How does a small protein grip a surface where charged and greasy side chains sit side by side? This site on tRNA(adenine(34)) deaminase from Candidatus Saccharibacteria bacterium mixes acidic helices with nonpolar patches, so a binder has to cover carbon while leaving the carboxylates with water or a polar partner.

Target sequence: MSDEDNMRLAIDVAKDAEASGGAAIGAIMVKDGKVIAQGLSNPWGKRDPSNHGEIDCIRNTAKDNDLMDMQGCTLYGTLEPCSMCVGAALWAGVDRIVFGAYAEDVAGNDYEYDNYSSEELAKTSRKAANPSRGKIEIIGGVLHEECKELLKDYKEWQKQ

Starting minibinder, 93 residues: EDEFTQIMRQFHADMRSASPEEKAAYRQKYQALQAALEERARRDPEHKGLIQAARQGKGLLGYRIALRDEREEKLDLSAVDAMVEIARAVLEQ

Predicted starting complex, target first:
């Protein structure tokens, strides 16, 4: 399964999150070509401001697979992860993050609070701090236009 | 693309184009679909594989993942037919 095939499934997850009353943002975890978990962005419904799709996905990966070390895993998200979610992925040992839309595509909403570069955060070398682990790879822009379209109405809902 | 995916694609398109007042009804239908699929999976041991895979998901999202994985390993068409029947009954009212 390609990164594009997996991103198409993450887009379906984002649509289901929106249908459940959350943001149109979805995440999946893949290991050995198999989807082993999903995550829904639902901070309002869960009364948890940290409950981003990526955080939910990492939590579900650990619980549902008894997997505390996520080496060999790729985390797919329809939107560029914020600094919190990159940090969680680094902490969990995720090897790759693949995302669709960039933070700039949703500028002017909640994601402006996290004025960060995901690539700069990923440069934190796990080899320097934990030499048994590789550096996390971040790949953006996979199905970019489709993921951006998914968030078009989301920006309108956040104007003050 | 299978019939269940077509039904869900149309449902999401209709919801996105609906007025803010109408969106609540779509969300209620979506919740009903999740409940109906969970109840069917609970009652029917022939759908046990979908139940096991869906335990890692949250409602419908788990069923989407399970269906995709079963296609990779040969799909149980009776489970797909049951999902289509439930989706039509709940969403296309």
């Amino acid at each position: 399964m390609s990164d594009e095939d997996n991103m198409r499934l993450a887009i379906d997850v984002a649509k289901d999150a929106e249908a459940s009353g959350g943001a149109a943002i979805g995440a999946i975890m893949v290991k050995d070509g198999k989807v082993i978990a999903q995550g829904l962005s639902n901070p309002w419904g869960k009364r948890d401001p940290s409950n981003h799709g990526e955080i939910d996905c990492i939590r579900n990966t650990a619980k549902d697979n008894d997997l505390m070390d996520m080496q060999g895993c790729t985390l797919y998200g329809t939107l560029e992860p914020c600094s919190m979610c990159v940090g969680a992925a680094l902490w969990a040992g995720v090897d790759r993050i693949v995302f669709g839309a960039y933070a700039e595509d949703v500028a002017g909403n909640d994601y402006e609070y996290d004025n960060y570069s995901s690539e700069e955060l990923a440069k934190t070398s796990r080899k320097a701090a934990n030499p048994s682990r590789g550096k996390i790879e971040i790949i953006g822009g996979v199905l970019h236009e489709e993921c951006k379209e998914l968030l078009k109405d989301y920006k309108e809902w956040q104007k003050q | 693309e299978d019939e269940f995916t077509q039904i869900m694609r149309q449902f999401h398109a209709d919801m996105r184009s609906a007025s803010p007042e109408e969106k609540a009804a779509y969300r209620q239908k979506y919740q009903a679909l999740q409940a109906a699929l969970e109840e069917r999976a609970r009652r029917d041991p022939e759908h046990k594989g979908l139940i096991q895979a869906a335990r890692q998901g949250k409602g419908l999202l788990g069923y989407r993942i399970a269906l995709r994985d079963e296609r990779e390993e040969k799909l149980d068409l009776s489970a797909v037919d049951a999902m289509v029947e439930i989706a039509r009954a709940v969403l296309e009212q």

At the start, the binder's first helix laid His12 against target Lys15, Met15 against Glu18 and Ala19, and Arg16 against Glu18 and Leu150. Its second helix brought Arg27 and Tyr30 to target Ala19. Its fourth supplied Leu61, Arg64, Ile65 and Arg68, with Arg64 forming salt bridges to target Asp12 and Asp16. All structures and binding effects here were computed by a prediction model, not measured.

The first step, p.Arg27Leu with p.Gln34Ser, made predicted binding weaker. Leucine still met target Ala19, but serine gave up a faint touch on target Ser20, and binder Arg68 lost its hydrogen bond to target Asn6. Removing a positive charge near an acidic surface may have contributed.

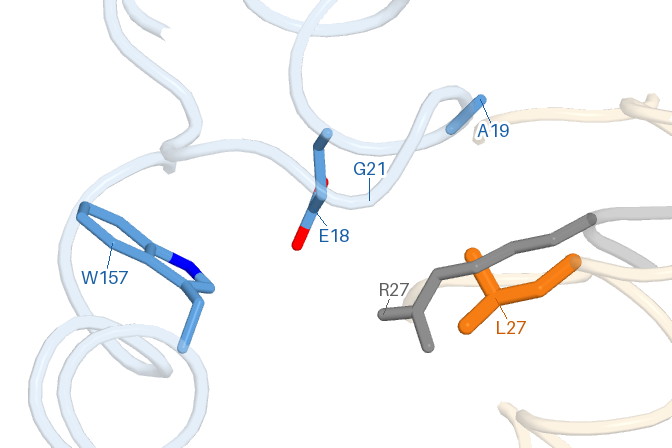
The p.Arg27Leu swap near target Glu18, Ala19 and Gly21, with the old side chain gray, the new one orange and target residues blue. Only one of the repeated predictions is pictured each time, with dashes for its possible hydrogen bonds; some don't hold up in repeat predictions, and the text doesn't count them.

Predicted affinity following p.Leu61Lys and p.Arg68Lys turned out far lower than the starting design's. The leucine had rested on target Gln38, and the arginine had reached target Met1 and Asn6. With two lysines, the binder could not be placed reliably, leaving no new contacts to interpret.

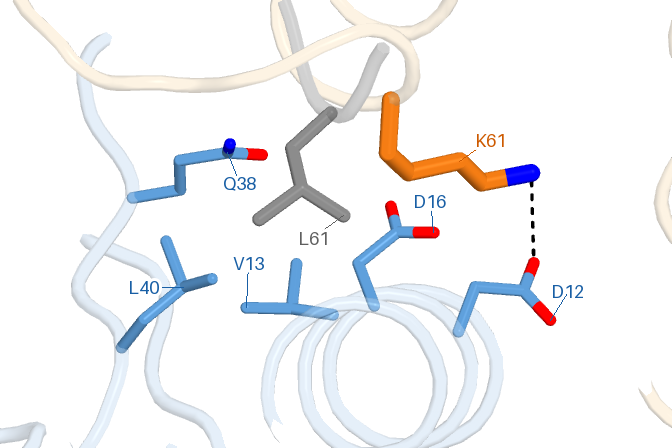
The p.Leu61Lys swap, with target Val13, Asp16 and Gln38.

For the variant carrying p.Arg16Lys and p.Gly57Ile, modelled affinity was far lower, and no dependable binding position emerged. Binder Gly57 had lacked a steady partner, but Arg16 had paired with target Glu18 while hydrogen bonding to the Leu150 backbone. Lysine keeps the charge, yet may struggle to do both jobs.

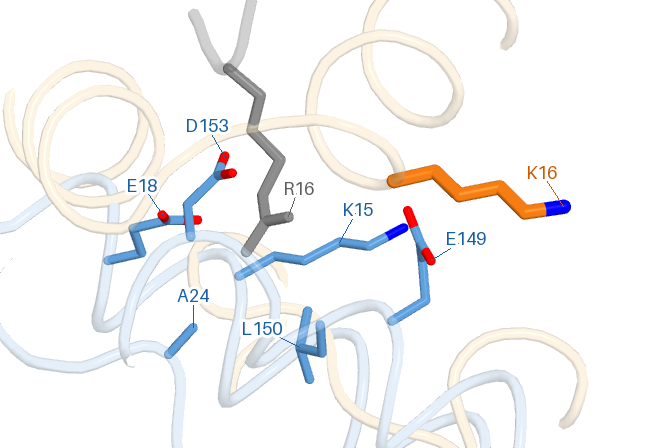
The p.Arg16Lys swap laid onto the earlier pose, with target Glu18, Glu149 and Leu150.

Combining p.Gly57Asn with p.Leu60Met made computed binding stronger. The loop's new asparagine brushed target Gln38, and methionine settled against target Asp16, which leucine had only grazed. Its flexible, unbranched chain may have fitted better, though either swap could have helped. Both were carried into the new running best.

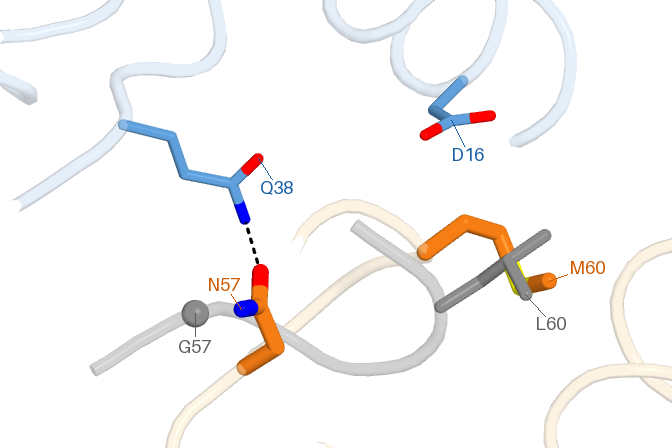
The p.Leu60Met and p.Gly57Asn swaps, with target Asp16 and Gln38.

Expected affinity after p.Tyr30Val and p.Arg68Lys came out lower than the running best's. Tyrosine had covered target Asp16 and Ala19 and hydrogen bonded to the aspartate, whereas valine merely skimmed Ala19 and Ser20. Lysine likewise loosened the contact with target Met1. Both replacements may have lacked the reach.

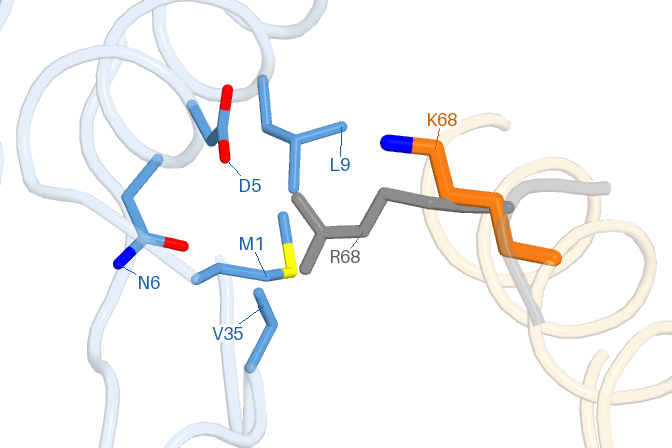
The p.Arg68Lys swap, with target Met1, Asn6 and Leu9.

With p.Ala35Glu and p.Ile65Leu, predicted affinity was similar to the running best's, and neither swap was kept. Binder position 35 had no steady target contact either way. Leucine retained target Val35 and added Leu9, but binder Arg64 lost its own contact with Leu9, perhaps an even trade.

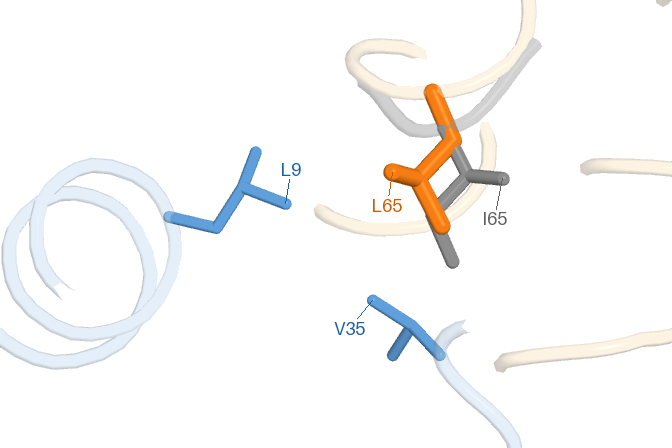
The p.Ile65Leu swap, with target Leu9 and Val35.

Together, p.Arg16Gln, p.Arg27Tyr, p.Leu61Phe and p.Arg64Gly made modelled binding much weaker. The salt bridges from binder positions 16 and 64 vanished, and the binder shifted. Phenylalanine lay on target Asp12 and Asp16 instead of Leu9 and Gln38, while tyrosine met target Ala19 instead of Gly21. New salt bridges from binder Arg9 and Lys23 apparently could not compensate.

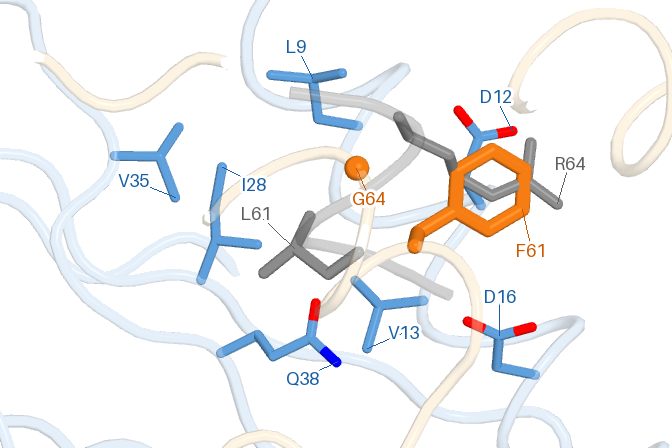
The p.Leu61Phe and p.Arg64Gly swaps, with target Leu9, Asp12, Asp16 and Gln38.

Computed affinity following p.Arg16Val and p.Leu61Ala turned out lower. Valine scarcely reached target Glu18 and lost Leu150 altogether. Alanine traded target Leu9 and Gln38 for Asp12, Val13 and a backbone hydrogen bond with Asp16, which lost its salt bridge to binder Arg64. The smaller side chains probably left both patches less well covered.

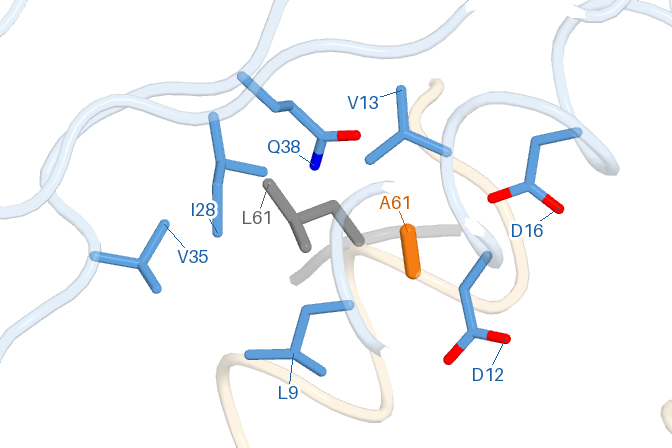
The p.Leu61Ala swap, with target Leu9, Asp12, Val13 and Gln38.

The variant with p.Arg16Gln and p.Arg64Phe had lower predicted affinity than the running best. As the binder shifted, glutamine leaned on target Lys15 rather than Glu18 and Leu150, and phenylalanine found no lasting partner. Neither neutral side chain could replace arginine's salt bridges, a likely reason for the loss.

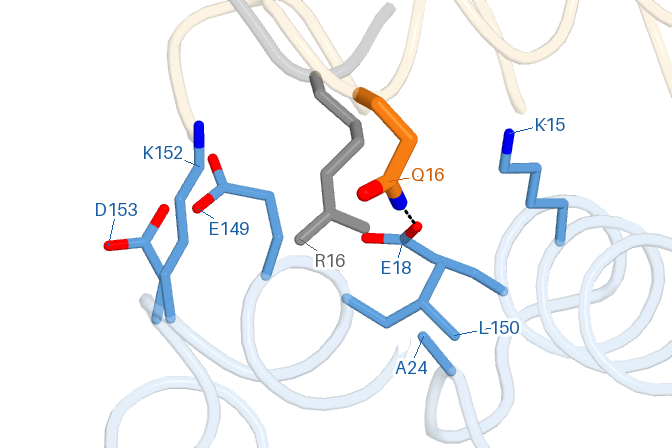
The p.Arg16Gln swap, with target Lys15, Glu18 and Leu150.

Pairing p.His12Arg with p.Arg68Val made expected binding much weaker. The new arginine kept target Lys15 and gained salt bridges to target Asp12 and Asp16, but valine let go of target Met1 and the binder moved. Courting aspartates already served by binder Arg64 may have disturbed the wider fit.

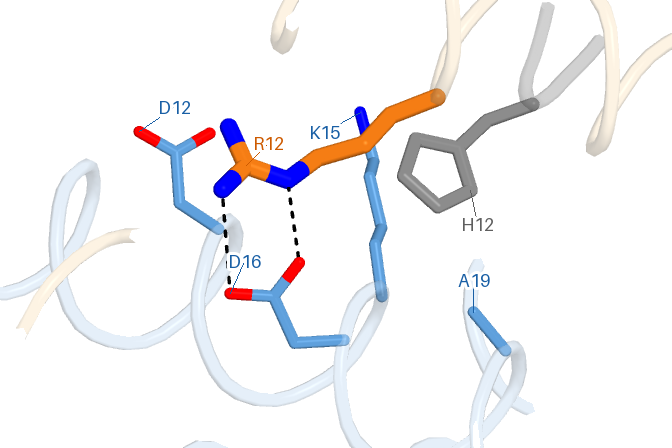
The p.His12Arg swap, with target Asp12, Lys15 and Asp16.

Modelled affinity after p.His12Asn and p.Arg43Gln came out lower. Asparagine sat against target Lys15 as histidine had, and binder position 43 had no stable target contact before or after. The contacts did not explain this result.

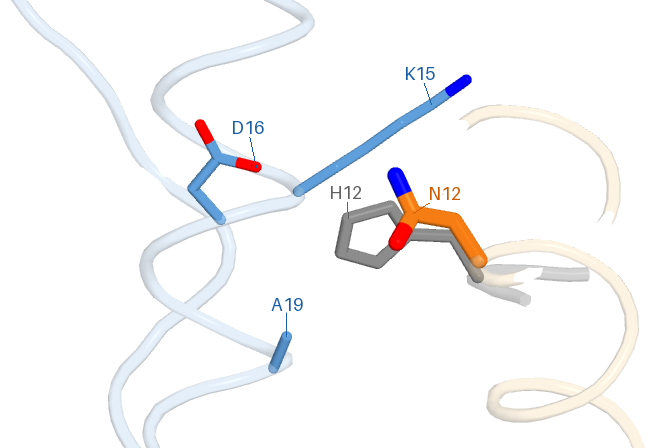
The p.His12Asn swap, with target Lys15, Asp16 and Ala19.

For p.Met60Tyr with p.Arg64Gly, computed affinity fell below the running best's. Methionine's packing against target Asp16 gave way to a backbone hydrogen bond, while glycine surrendered target Leu9 and the bridges to Asp12 and Asp16. The binder shifted, as in the other steps that removed Arg64, suggesting that this arginine held it in register.

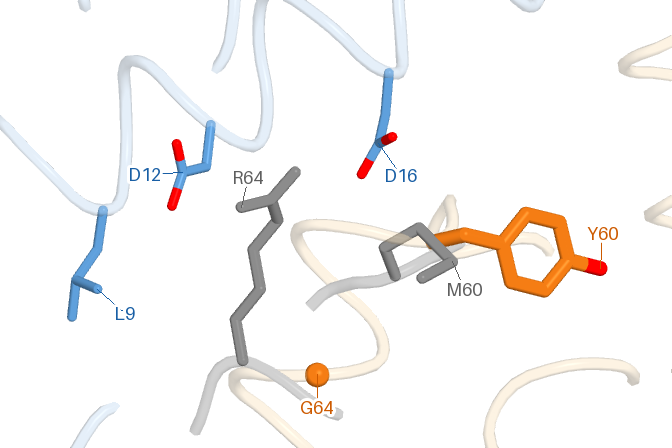
The p.Arg64Gly and p.Met60Tyr swaps, with target Leu9, Asp12 and Asp16.

A step combining p.His12Arg, p.Arg27Gln, p.Tyr30Trp and p.Leu61Arg made predicted binding far weaker. The old side chains had spanned the target from Leu9 through Lys15, Asp16, Ala19 and Gly21 to Gln38. The new complex was too uncertain to read, so no single swap could be blamed.

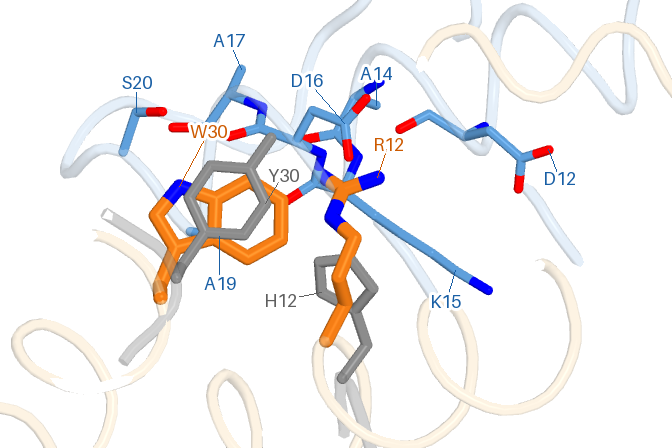
The p.His12Arg and p.Tyr30Trp swaps laid onto the earlier pose, with target Lys15, Asp16 and Ala19.

Expected affinity following p.His12Trp, p.Ile51Leu, p.Leu77Glu and p.Val90Ile turned out higher, and all four joined the running best. Tryptophan kept histidine's contact with target Lys15, extended to Leu150 and hydrogen bonded to Glu18. Its indole offers a broad face and an NH donor, a plausible match for this mixed patch. The other three had no steady target contacts, though indirect contributions could not be excluded.

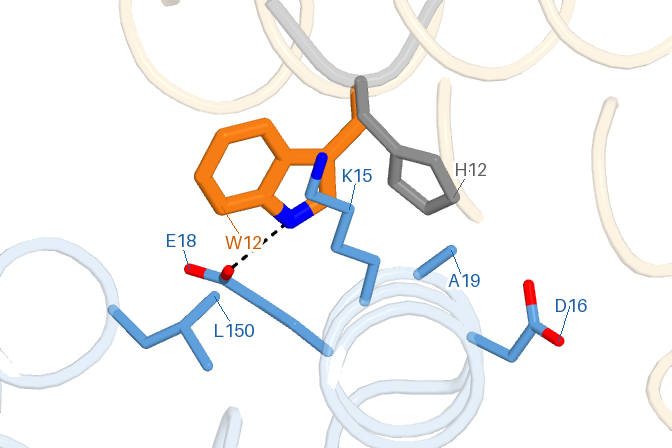
The p.His12Trp swap, with target Lys15, Glu18 and Leu150.

Against that running best, the variant with p.Leu61Ile and p.Glu73Arg had far lower modelled affinity. Isoleucine kept target Val13 and Gln38 but exchanged Leu9 for Asp12, and binder Arg64 lost its bridge to target Asp16. Binder position 73 remained unengaged. Branching nearer the backbone may have upset the local fit, although the loop's charge reversal could also have mattered.

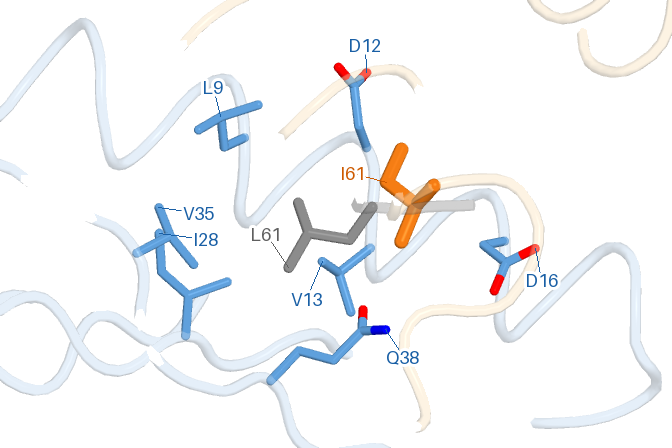
The p.Leu61Ile swap, with target Leu9, Asp12, Val13 and Gln38.

Introducing p.Met8Leu and p.Ile65Thr made computed binding stronger, and both were kept. Leucine grazed target Asp16, where methionine had made no steady contact. Threonine held target Val35 but released Leu9. Meanwhile binder Arg64 picked up Leu9, binder Leu61 exchanged target Val13 for Val35, and binder Arg9 bridged to target Asp12. The smaller threonine may have given its neighbours room to settle.

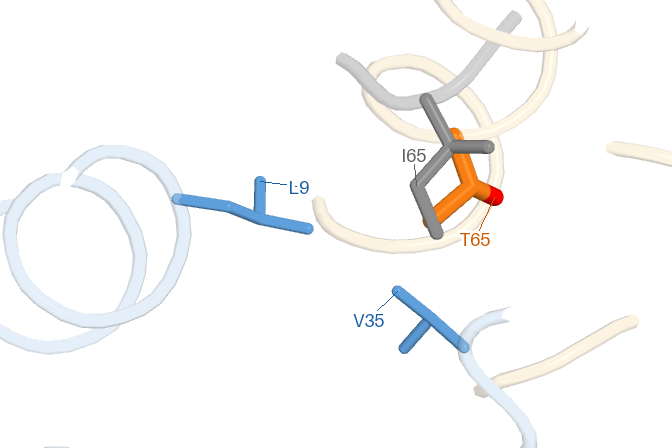
The p.Ile65Thr swap, with target Leu9 and Val35.

That design was the overall best, predicted to bind far better than the start. It carried p.Met8Leu, p.His12Trp, p.Ile51Leu, p.Gly57Asn, p.Leu60Met, p.Ile65Thr, p.Leu77Glu and p.Val90Ile. Its confidently modelled interface also included a hydrogen bond from binder Asn57 to the backbone of target Val35, and a salt bridge from binder Glu72 to target Lys34.

Final sequence: EDEFTQILRQFWADMRSASPEEKAAYRQKYQALQAALEERARRDPEHKGLLQAARQNKGMLGYRTALRDEREEKLDESAVDAMVEIARAILEQ

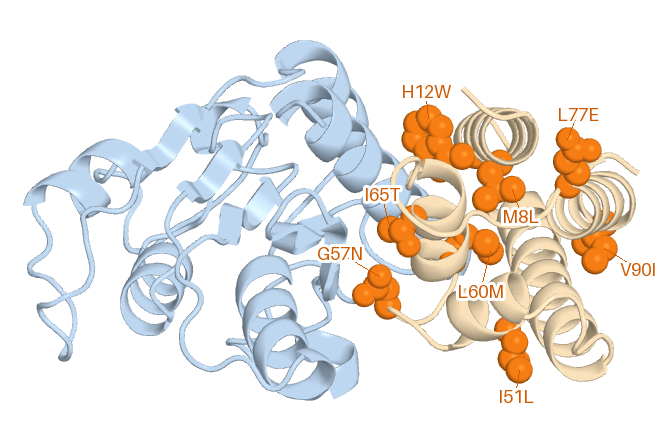
The whole final complex, with the target pale blue, the binder pale orange and side chains that differ from the start as orange spheres.

Because swaps always came in groups, the lessons for individual positions remained inferences. The predictions favored arginine at binder position 16 for target Glu18 and Leu150, at 64 for target Asp12 and Asp16, and at 68 for the target's N-terminal end. Around these, they favored tryptophan at binder position 12, asparagine at 57, methionine at 60 and leucine at 61, with Arg27 and Tyr30 retained. Position 65 was more forgiving, accepting leucine or the smaller threonine against target Val35. The changes to avoid were replacing those arginines, even with lysine, putting arginine at position 12, and altering the size, branching or charge of Leu61.